Student: The target is a lipocalin family protein from Nonlabens sp.: MKKFIILFLAITATVFTTSCSDDDEVAPASIQGNWKLTAESEGGVALSLDDCELEQTVSFAAATGSLVILDDDTPPCTYEPLAFTYTLSGTNIEFNVTGIFSFTAQGVIEELTATSLRFRIISDSTDGPIEPGDIIVQTYARQ

The starting design is a 75-residue minibinder: SKEEFRRRVKRSFRLLIAADPSFNGTKFMKFMVKKISKASPEDKAVLAEVFPELLEEHVEYRKEEKAERKRERRQ

Folding the sequences together gives this model.
């Protein structure tokens, strides 16, 4: 009897301290990790993604990342990982592709949870500010 | 040769933008990845020289496309 009561109190105390942060999102979901593309839109219109496009991934470390873009519409898919650096300030994210060529894009994170990442690209090296009909939104699931 | 490969990459790029009037930065990125993924090490060095030139051409193309959109809206 006494042993079980002590065990219950200890379990409830530890669980209570770890679960309180969900109400105010004190520990927001991290962008870091590996993400697989699930949806993409252009100008607010959903794109039809082929099998190779659905294998595309992005990974984030602390300030760097890797983007795997697949260039064939049918297997076997071919790819070249693109290294990038990034900065994140609130919902504003900037990607800087590095290595064999340079390309910069700025985006707004619309959703970041433990399982979902969605961002909109609002400016890039080719357009500067992107017109509404050309805006790309990408949605990813955490792997 | 390097010069022949450079001309082929530029021709491929110009054919793509002629066929797709809405060629955007994402499509530019996909074109570049496709060339890199299929390139020998020697050809990757040529691509590194060509990519800034193609980006400049793409910027000019996008400026003209935006100007054309504005003219069409006024009419």
């Amino acid at each position: 009897m006494k042993k079980f009561i002590i065990l219950f109190l200890a379990i409830t105390a530890t669980v209570f301290t770890t679960s309180c942060s969900d109400d105010d999102e004190v520990a927001p979901a991290s962008i870091q990790g590996n993400w697989k593309l699930t949806a993409e839109s252009e100008g607010g219109v959903a794109l039809s993604l082929d099998d190779c496009e659905l294998e595309q991934t992005v990974s984030f470390a602390a300030a760097t990342g890797s983007l795997v873009i697949l260039d064939d519409d049918t297997p076997p898919c071919t790819y070249e990982p693109l290294a990038f650096t990034y900065t994140l300030s609130g919902t504003n994210i900037e990607f800087n592709v590095t290595g064999i060529f340079s390309f910069t894009a700025q985006g707004v994170i619309e959703e970041l949870t433990a399982t979902s990442l969605r961002f909109r690209i609002i400016s890039d090296s080719t357009d500067g500010p992107i017109e509404p009909g050309d805006i790309i939104v990408q949605t990813y699931a955490r792997q | 040769s390097k010069e022949e490969f450079r001309r082929r990459v530029k021709r491929s790029f110009r054919l793509l933008i002629a066929a797709d009037p809405s060629f955007n930065g994402t499509k530019f990125m996909k074109f570049m990845v496709k060339k890199i993924s299929k390139a020998s090490p020697e050809d990757k060095a040529v691509l590194a020289e060509v990519f800034p030139e193609l980006l400049e051409e793409h910027v000019e193309y996008r400026k003209e496309e935006k100007a054309e959109r504005k003219r069409e809206r006024r009419q």

How does it sit?

Tutor: These structures and binding effects are model predictions, so experiments might show otherwise. The binder's second helix lays Phe28, Met29, Met32, Val33 and Ile36 across a hydrophobic target patch that includes Ile69, Leu82, Ile100, Phe101 and Phe103. Its third helix adds Phe51 against target Phe101, then runs past target Ser125 and Thr126. Farther along, binder Arg62, Lys66 and Arg69 meet the target's acidic Asp127, Glu131 and Asp134.

Student: Each step mutates the parent sequence, the best design so far. Tell me what Met32→Ile, Ser37→Val and Lys66→Tyr do to affinity.

Tutor: They lower predicted affinity sharply. In the parent sequence, Met32 touches target Phe101, Ser37 touches target Tyr79, and Lys66 hydrogen-bonds to the backbone of target Asp127. The variant cannot be placed reliably. Adding β-branched residues to a helix and removing a charge beside acids could both hurt.

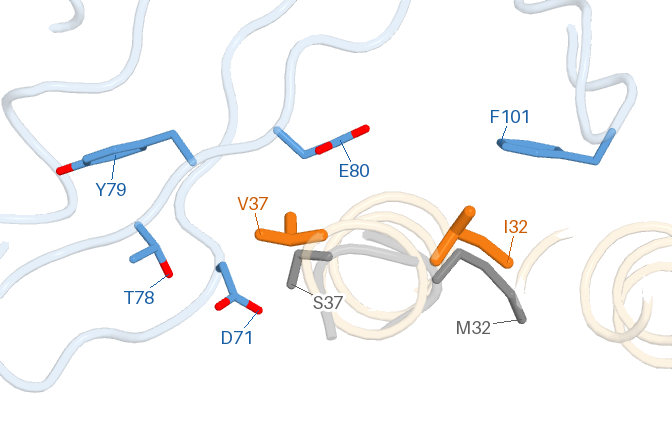
Ser37→Val and Met32→Ile near target Tyr79 and Phe101, with old side chains gray, new ones orange and target residues blue. The close-ups each come from a single predicted structure, whose polar contacts are dashed; the description keeps to bonds found in a majority of the models.

Student: Suppose Val33→Ala, Phe51→Val and Leu55→Gly were present. Would this be a poorer binder?

Tutor: Yes, a much poorer one, by prediction. Ala33 keeps target Ile69 but loses Leu82, and Gly55 gives up target Ser125, though Val51 still reaches target Phe101. Smaller side chains probably bury less surface, and glycine may loosen the helix.

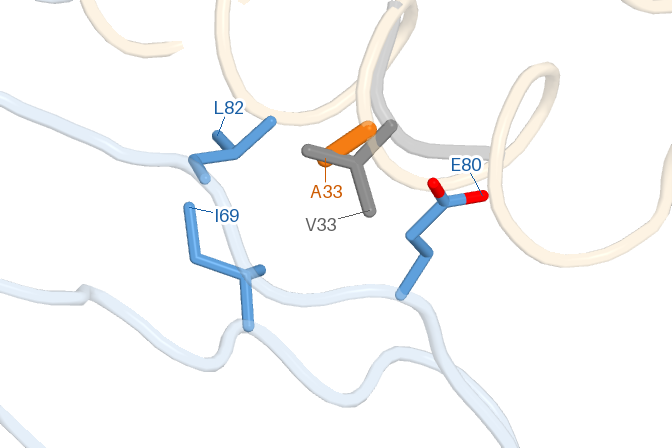
Val33→Ala beside target Ile69, Glu80 and Leu82.

Student: I'm thinking about Thr26→Met and Ile36→Thr. Worth it?

Tutor: Probably, yes. A gain in binding is predicted, and both enter the parent sequence. Thr36 keeps target Phe101 while releasing Glu80 and Ile100, and position 26 only grazes the target before and after. Elsewhere, binder His58 gains a hydrogen bond to target Thr126, and Phe51 reaches target Ser102. The helices may settle better, but neither mutation can be credited alone.

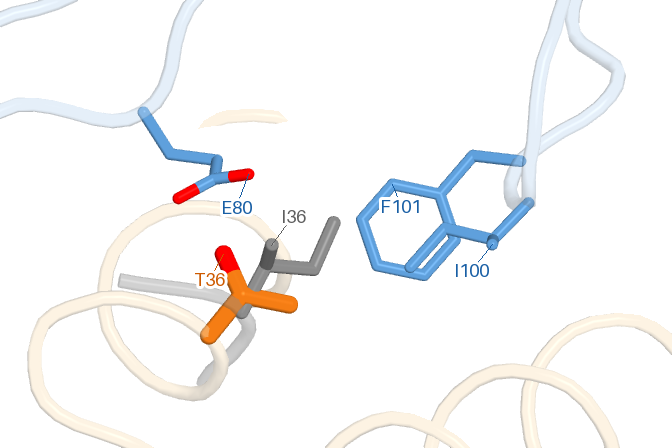
Ile36→Thr beside target Glu80, Ile100 and Phe101.

Student: What do Asn24→Asp, Ser37→Ala and Val59→Ile do to affinity?

Tutor: They lower it greatly in the model. Asn24's hydrogen bond to target Glu42 disappears, and Asp24 lies near target Asp127, where like charges may repel. Position 37 stays marginal and Ile59 keeps target Thr126, but binder Phe28 and Met29 lose target Phe103 and Phe101, respectively.

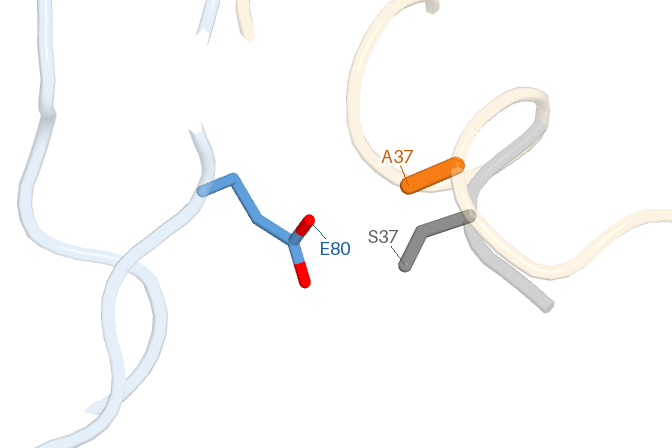
Ser37→Ala near target Glu80, with the old binder laid onto the new pose.

Student: With Lys30→Arg, Leu47→Ala and Leu55→Phe, would binding be poorer?

Tutor: Yes, far poorer, the model suggests. Position 30 switches its salt bridge from target Glu53 to Glu40, and position 47 remains peripheral. Phe55 adds target Thr126, while binder His58 loses its hydrogen bond to that residue, so the ring may crowd its neighbors.

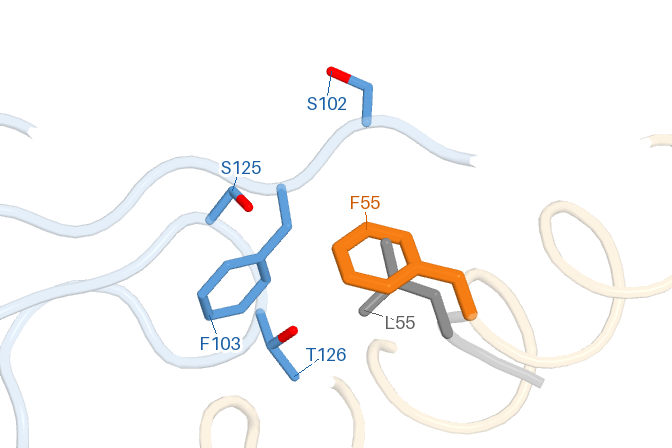
Leu55→Phe among target Phe103, Ser125 and Thr126.

Student: Are Ser37→Ala and Phe51→Leu worth making?

Tutor: Probably not; binding is predicted to fall steeply. Ala37 settles against target Glu80, but Leu51 has no stable contact where Phe51 spans target Phe101, Ser102 and Phe103. Binder Leu55 loses its partners too. A broad, flat ring seems to suit this aromatic stretch.

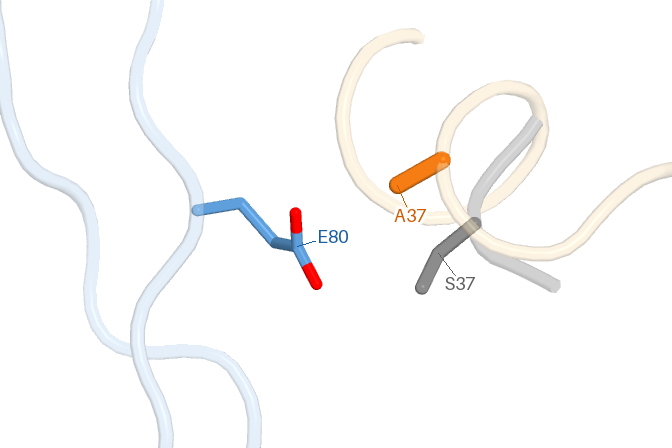
Ser37→Ala beside target Glu80, with the old binder superimposed on the new pose.

Student: Tell me what Ser22→Ala, Met29→Pro and Lys38→Arg do to affinity.

Tutor: They cut predicted affinity severely, leaving no trustworthy placement. Ser22 and Lys38 only brush the target in the parent sequence, whereas Met29 rests on target Phe101 and Phe103. Proline is the likeliest culprit, since it lacks both that reach and the backbone hydrogen a helix needs.

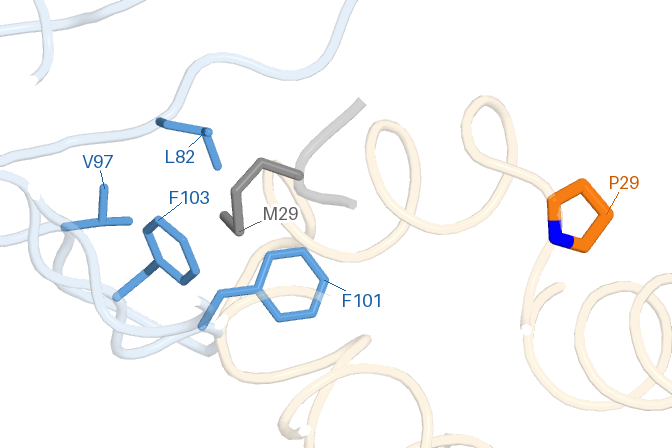
Met29→Pro near target Phe101 and Phe103, with the variant laid onto the earlier pose.

Student: Suppose Asp43→Gln and Leu55→Ile were present. A poorer binder?

Tutor: No, it is predicted to be about as good, and the parent sequence stays. Position 43 has no lasting contact either way. Ile55 trades leucine's hold on target Phe103 and Ser125 for glancing contacts. A new hydrogen bond from the binder's Gly25 backbone to target Asp127 may help compensate.

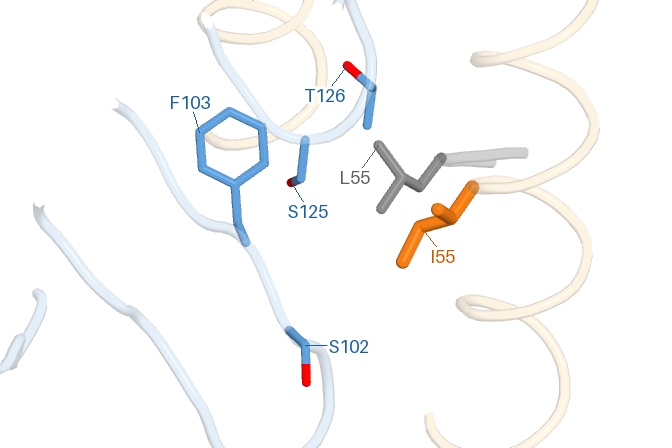
Leu55→Ile near target Ser102, Phe103, Ser125 and Thr126.

Student: I'm considering Gly25→Val, Met32→Leu and Ala48→Val. Worth it?

Tutor: Probably not; a large loss of binding is expected. With no dependable structure for the variant, the cause is uncertain. In the parent sequence, Gly25 lies close to target Phe103, Asp124 and Thr126, perhaps leaving no room for valine. Met32 and Ala48 touch target Phe101 and Ile100, so those fits could also suffer.

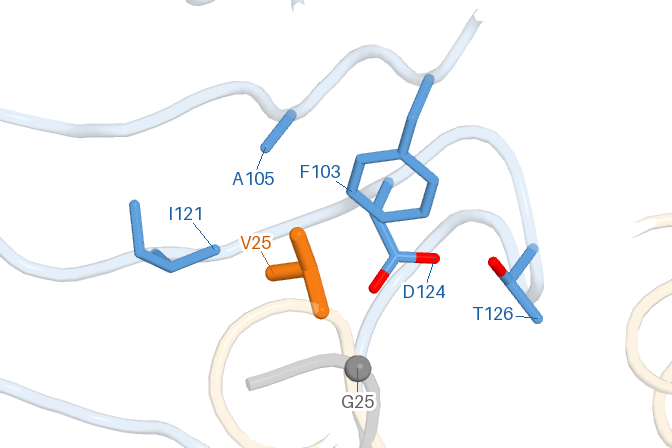
Gly25→Val near target Phe103, Asp124 and Thr126.

Student: How do Met29→Leu, Lys30→His and Val59→Tyr affect affinity?

Tutor: Computed affinity drops a long way. Leu29 keeps target Phe101 and Phe103 and adds Ile69 and Leu82. However, His30 loses lysine's salt bridge to target Glu53, and Tyr59 only skims target Thr126, where valine sits snugly. These losses may outweigh any benefit from leucine.

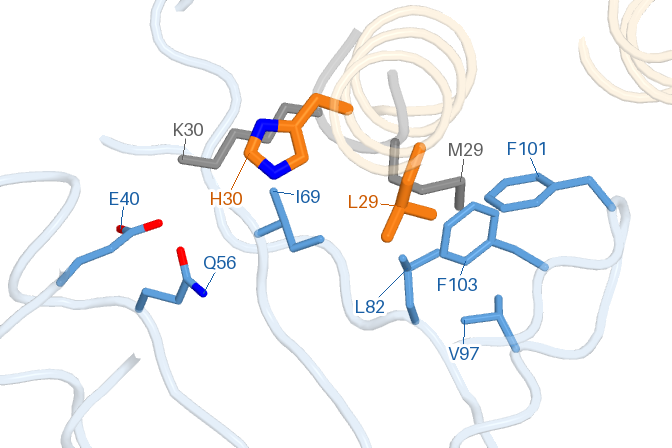
Met29→Leu and Lys30→His near target Ile69, Leu82, Phe101 and Phe103.

Student: Would Ser22→Asn, Lys30→Arg and Glu68→Arg make a poorer binder?

Tutor: No, predicted binding is about the same, and they are not kept. Asn22 turns a faint contact with target Glu42 into a hydrogen bond, possibly offsetting the lost bridge from position 30 to target Glu53. Position 68 stays out of contact. That bridge therefore looks dispensable here.

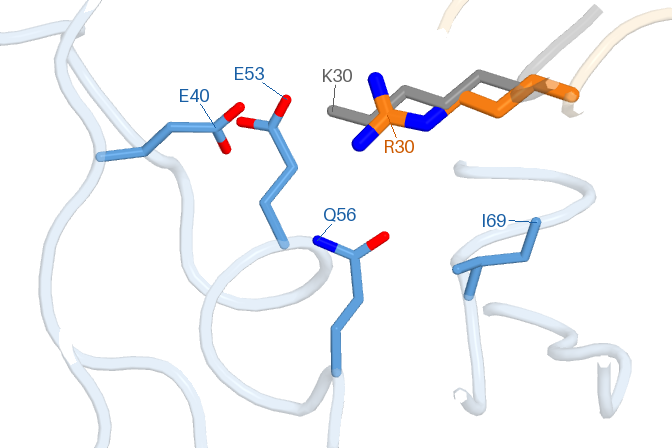
Lys30→Arg among target Glu40, Glu53, Gln56 and Ile69.

Student: What about Phe28→Leu, Ala48→Val and Phe51→Tyr? Worth a step?

Tutor: Probably not; modelled binding falls heavily. Leu28 loses target Phe103, while Val48 keeps target Ile100. Tyr51 retains target Phe101 and hydrogen-bonds to the Ser102 backbone, but also leaves Phe103. The new polar bond may be poor compensation for the lost aromatic packing.

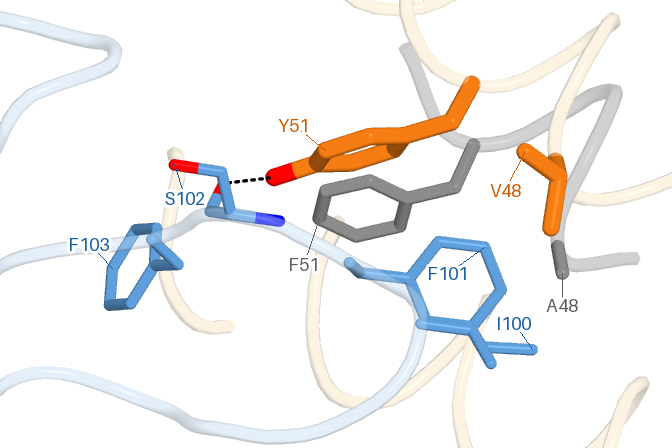
Phe51→Tyr and Ala48→Val along target Ile100 to Phe103.

Student: Tell me what Lys27→Leu, Thr36→Glu and Lys44→Arg do to affinity.

Tutor: They lower predicted affinity sharply, and the binder shifts. Position 27 remains out of contact, Glu36 moves from target Phe101 to Gly99 and Ile100, and Arg44 lacks lysine's salt bridge to target Glu80. An added acid near that glutamate might drive the shift.

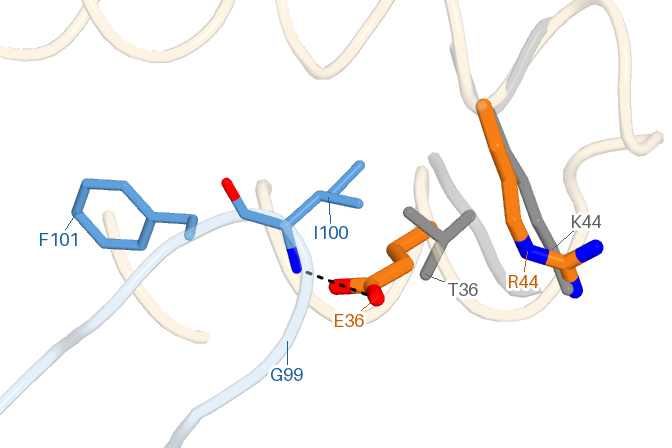
Thr36→Glu and Lys44→Arg near target Gly99 to Phe101, with the old binder laid onto the new pose.

Student: Suppose it carried Lys27→Glu and Phe51→Leu. Would it be poorer?

Tutor: Yes, weaker binding is predicted. Position 27 again has no steady partner, and Leu51 keeps target Phe101 but loses Ser102 and Phe103. This points toward the missing ring again, although reversing a charge could also matter against an acidic surface.

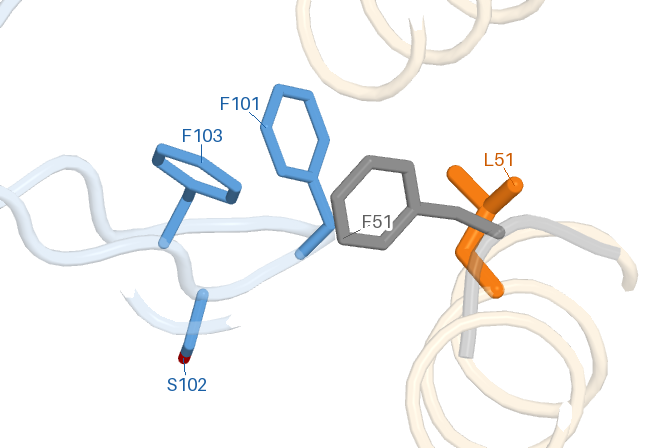
Phe51→Leu beside target Phe101, Ser102 and Phe103.

Student: Would Asn24→Asp, Phe51→Ser and Leu55→Met be worthwhile?

Tutor: Probably not; binding is expected to fall. Asp24 loses the hydrogen bond to target Glu42, and Ser51 retains only target Phe101. Met55 keeps leucine's partners and adds target Thr126, while the binder's Gly25 backbone bonds to target Thr126 and Asp127, perhaps cushioning the loss.

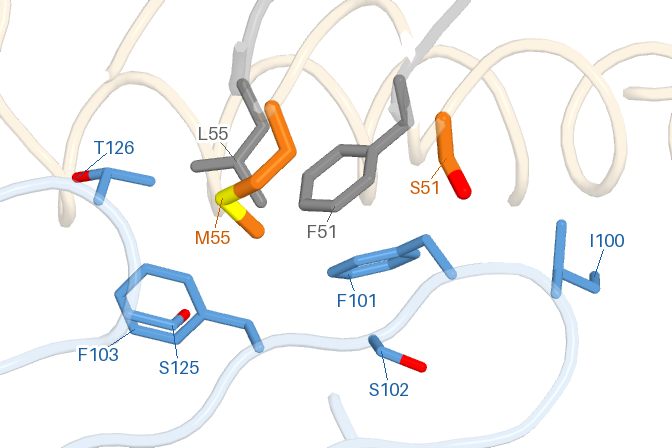
Leu55→Met and Phe51→Ser near target Phe101, Phe103, Ser125 and Thr126.

Student: What happens to affinity with Ser37→Val, Phe51→Met and Leu55→Phe?

Tutor: It falls greatly in the prediction. Val37 leans more firmly on target Tyr79, but Met51 keeps only target Phe101, and Phe55 exchanges target Phe103 for Thr126. Withdrawing both side chains from that ring may be the cost.

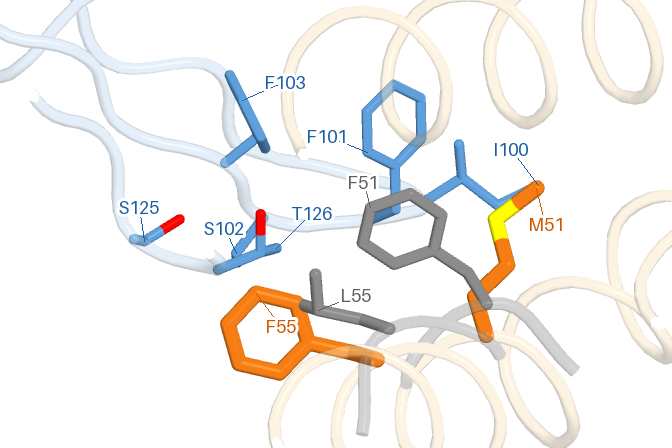
Leu55→Phe and Phe51→Met near target Phe101, Phe103, Ser125 and Thr126.

Student: Suppose Met29→Phe, Ala48→Lys and Leu55→Ile were present. Would this be a poorer binder?

Tutor: No, a better one is predicted, and all three join the parent sequence. Phe29 keeps target Phe101 and Phe103 and extends to Leu67, Ile69 and Leu82. Lys48 eases away from target Ile100, and Ile55 from target Phe103 and Ser125. A larger ring filling the hydrophobic patch is a plausible explanation, though this step does not isolate it.

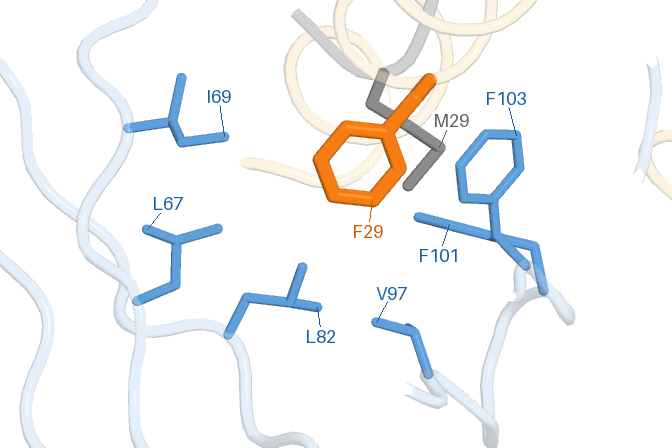
Met29→Phe among target Leu67, Ile69, Leu82, Val97, Phe101 and Phe103.

Student: I'm thinking about Arg14→Glu, Ser37→Ala and Glu65→Val. Worth it?

Tutor: Probably, yes. Stronger binding is predicted, and all three are kept. Positions 14 and 65 make no stable target contact before or after, and Ala37 gives up serine's hydrogen bond to target Asp71, so their own contacts don't explain the gain. It may be indirect: binder Lys27 now forms a salt bridge with target Glu42, and Phe29 reaches target Val97.

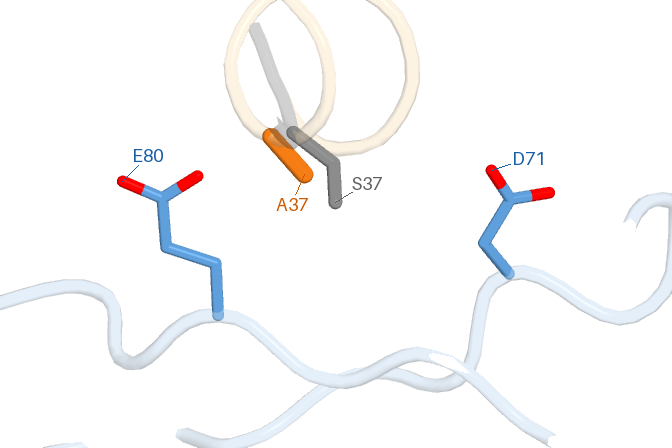
Ser37→Ala near target Asp71 and Glu80.

Student: Which design comes out best overall?

Tutor: This one, predicted to bind far better than the start: SKEEFRRRVKRSFELLIAADPSFNGMKFFKFMVKKTAKASPEDKAVLKEVFPELIEEHVEYRKEVKAERKRERRQ

It carries Arg14→Glu, Thr26→Met, Met29→Phe, Ile36→Thr, Ser37→Ala, Ala48→Lys, Leu55→Ile and Glu65→Val, and its interface is modelled with confidence.

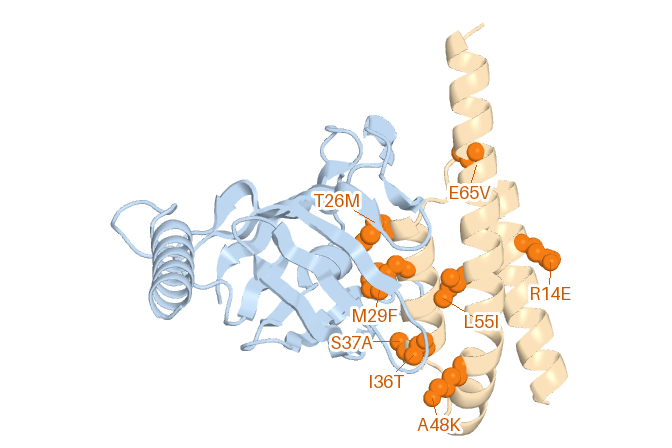
The final complex, with the target pale blue, the binder pale orange and side chains that differ from the start as orange spheres.

Student: So what does this target want from a binder?

Tutor: The predictions favor an aromatic center. Binder Phe29 covers the hydrophobic patch, flanked by Met32 and Val33, while Phe51 lies against target Ile100 and Phe101. Every step replacing Phe51 fares worse, although each includes other mutations.

Around that center, they favor basic residues and hydrogen-bond donors facing the target's acids. Binder Asn24 and Lys27 meet target Glu42, while Lys30, Lys38 and Lys44 pair with target Glu40, Asp71 and Glu80, respectively. Binder Arg62, Lys66 and Arg69 engage target Asp127, Glu131 and Asp134. Nearby, binder Phe28, His58 and Val59 surround target Thr126, and tiny Gly25 brings its backbone up to target Asp127.

The predictions argue against proline in the second helix, bulk at binder position 25, phenylalanine at 55, and acids at 24 or 36. These warnings come from combined mutations, so context matters: Ser37→Ala appears in two large predicted losses and also in the best design.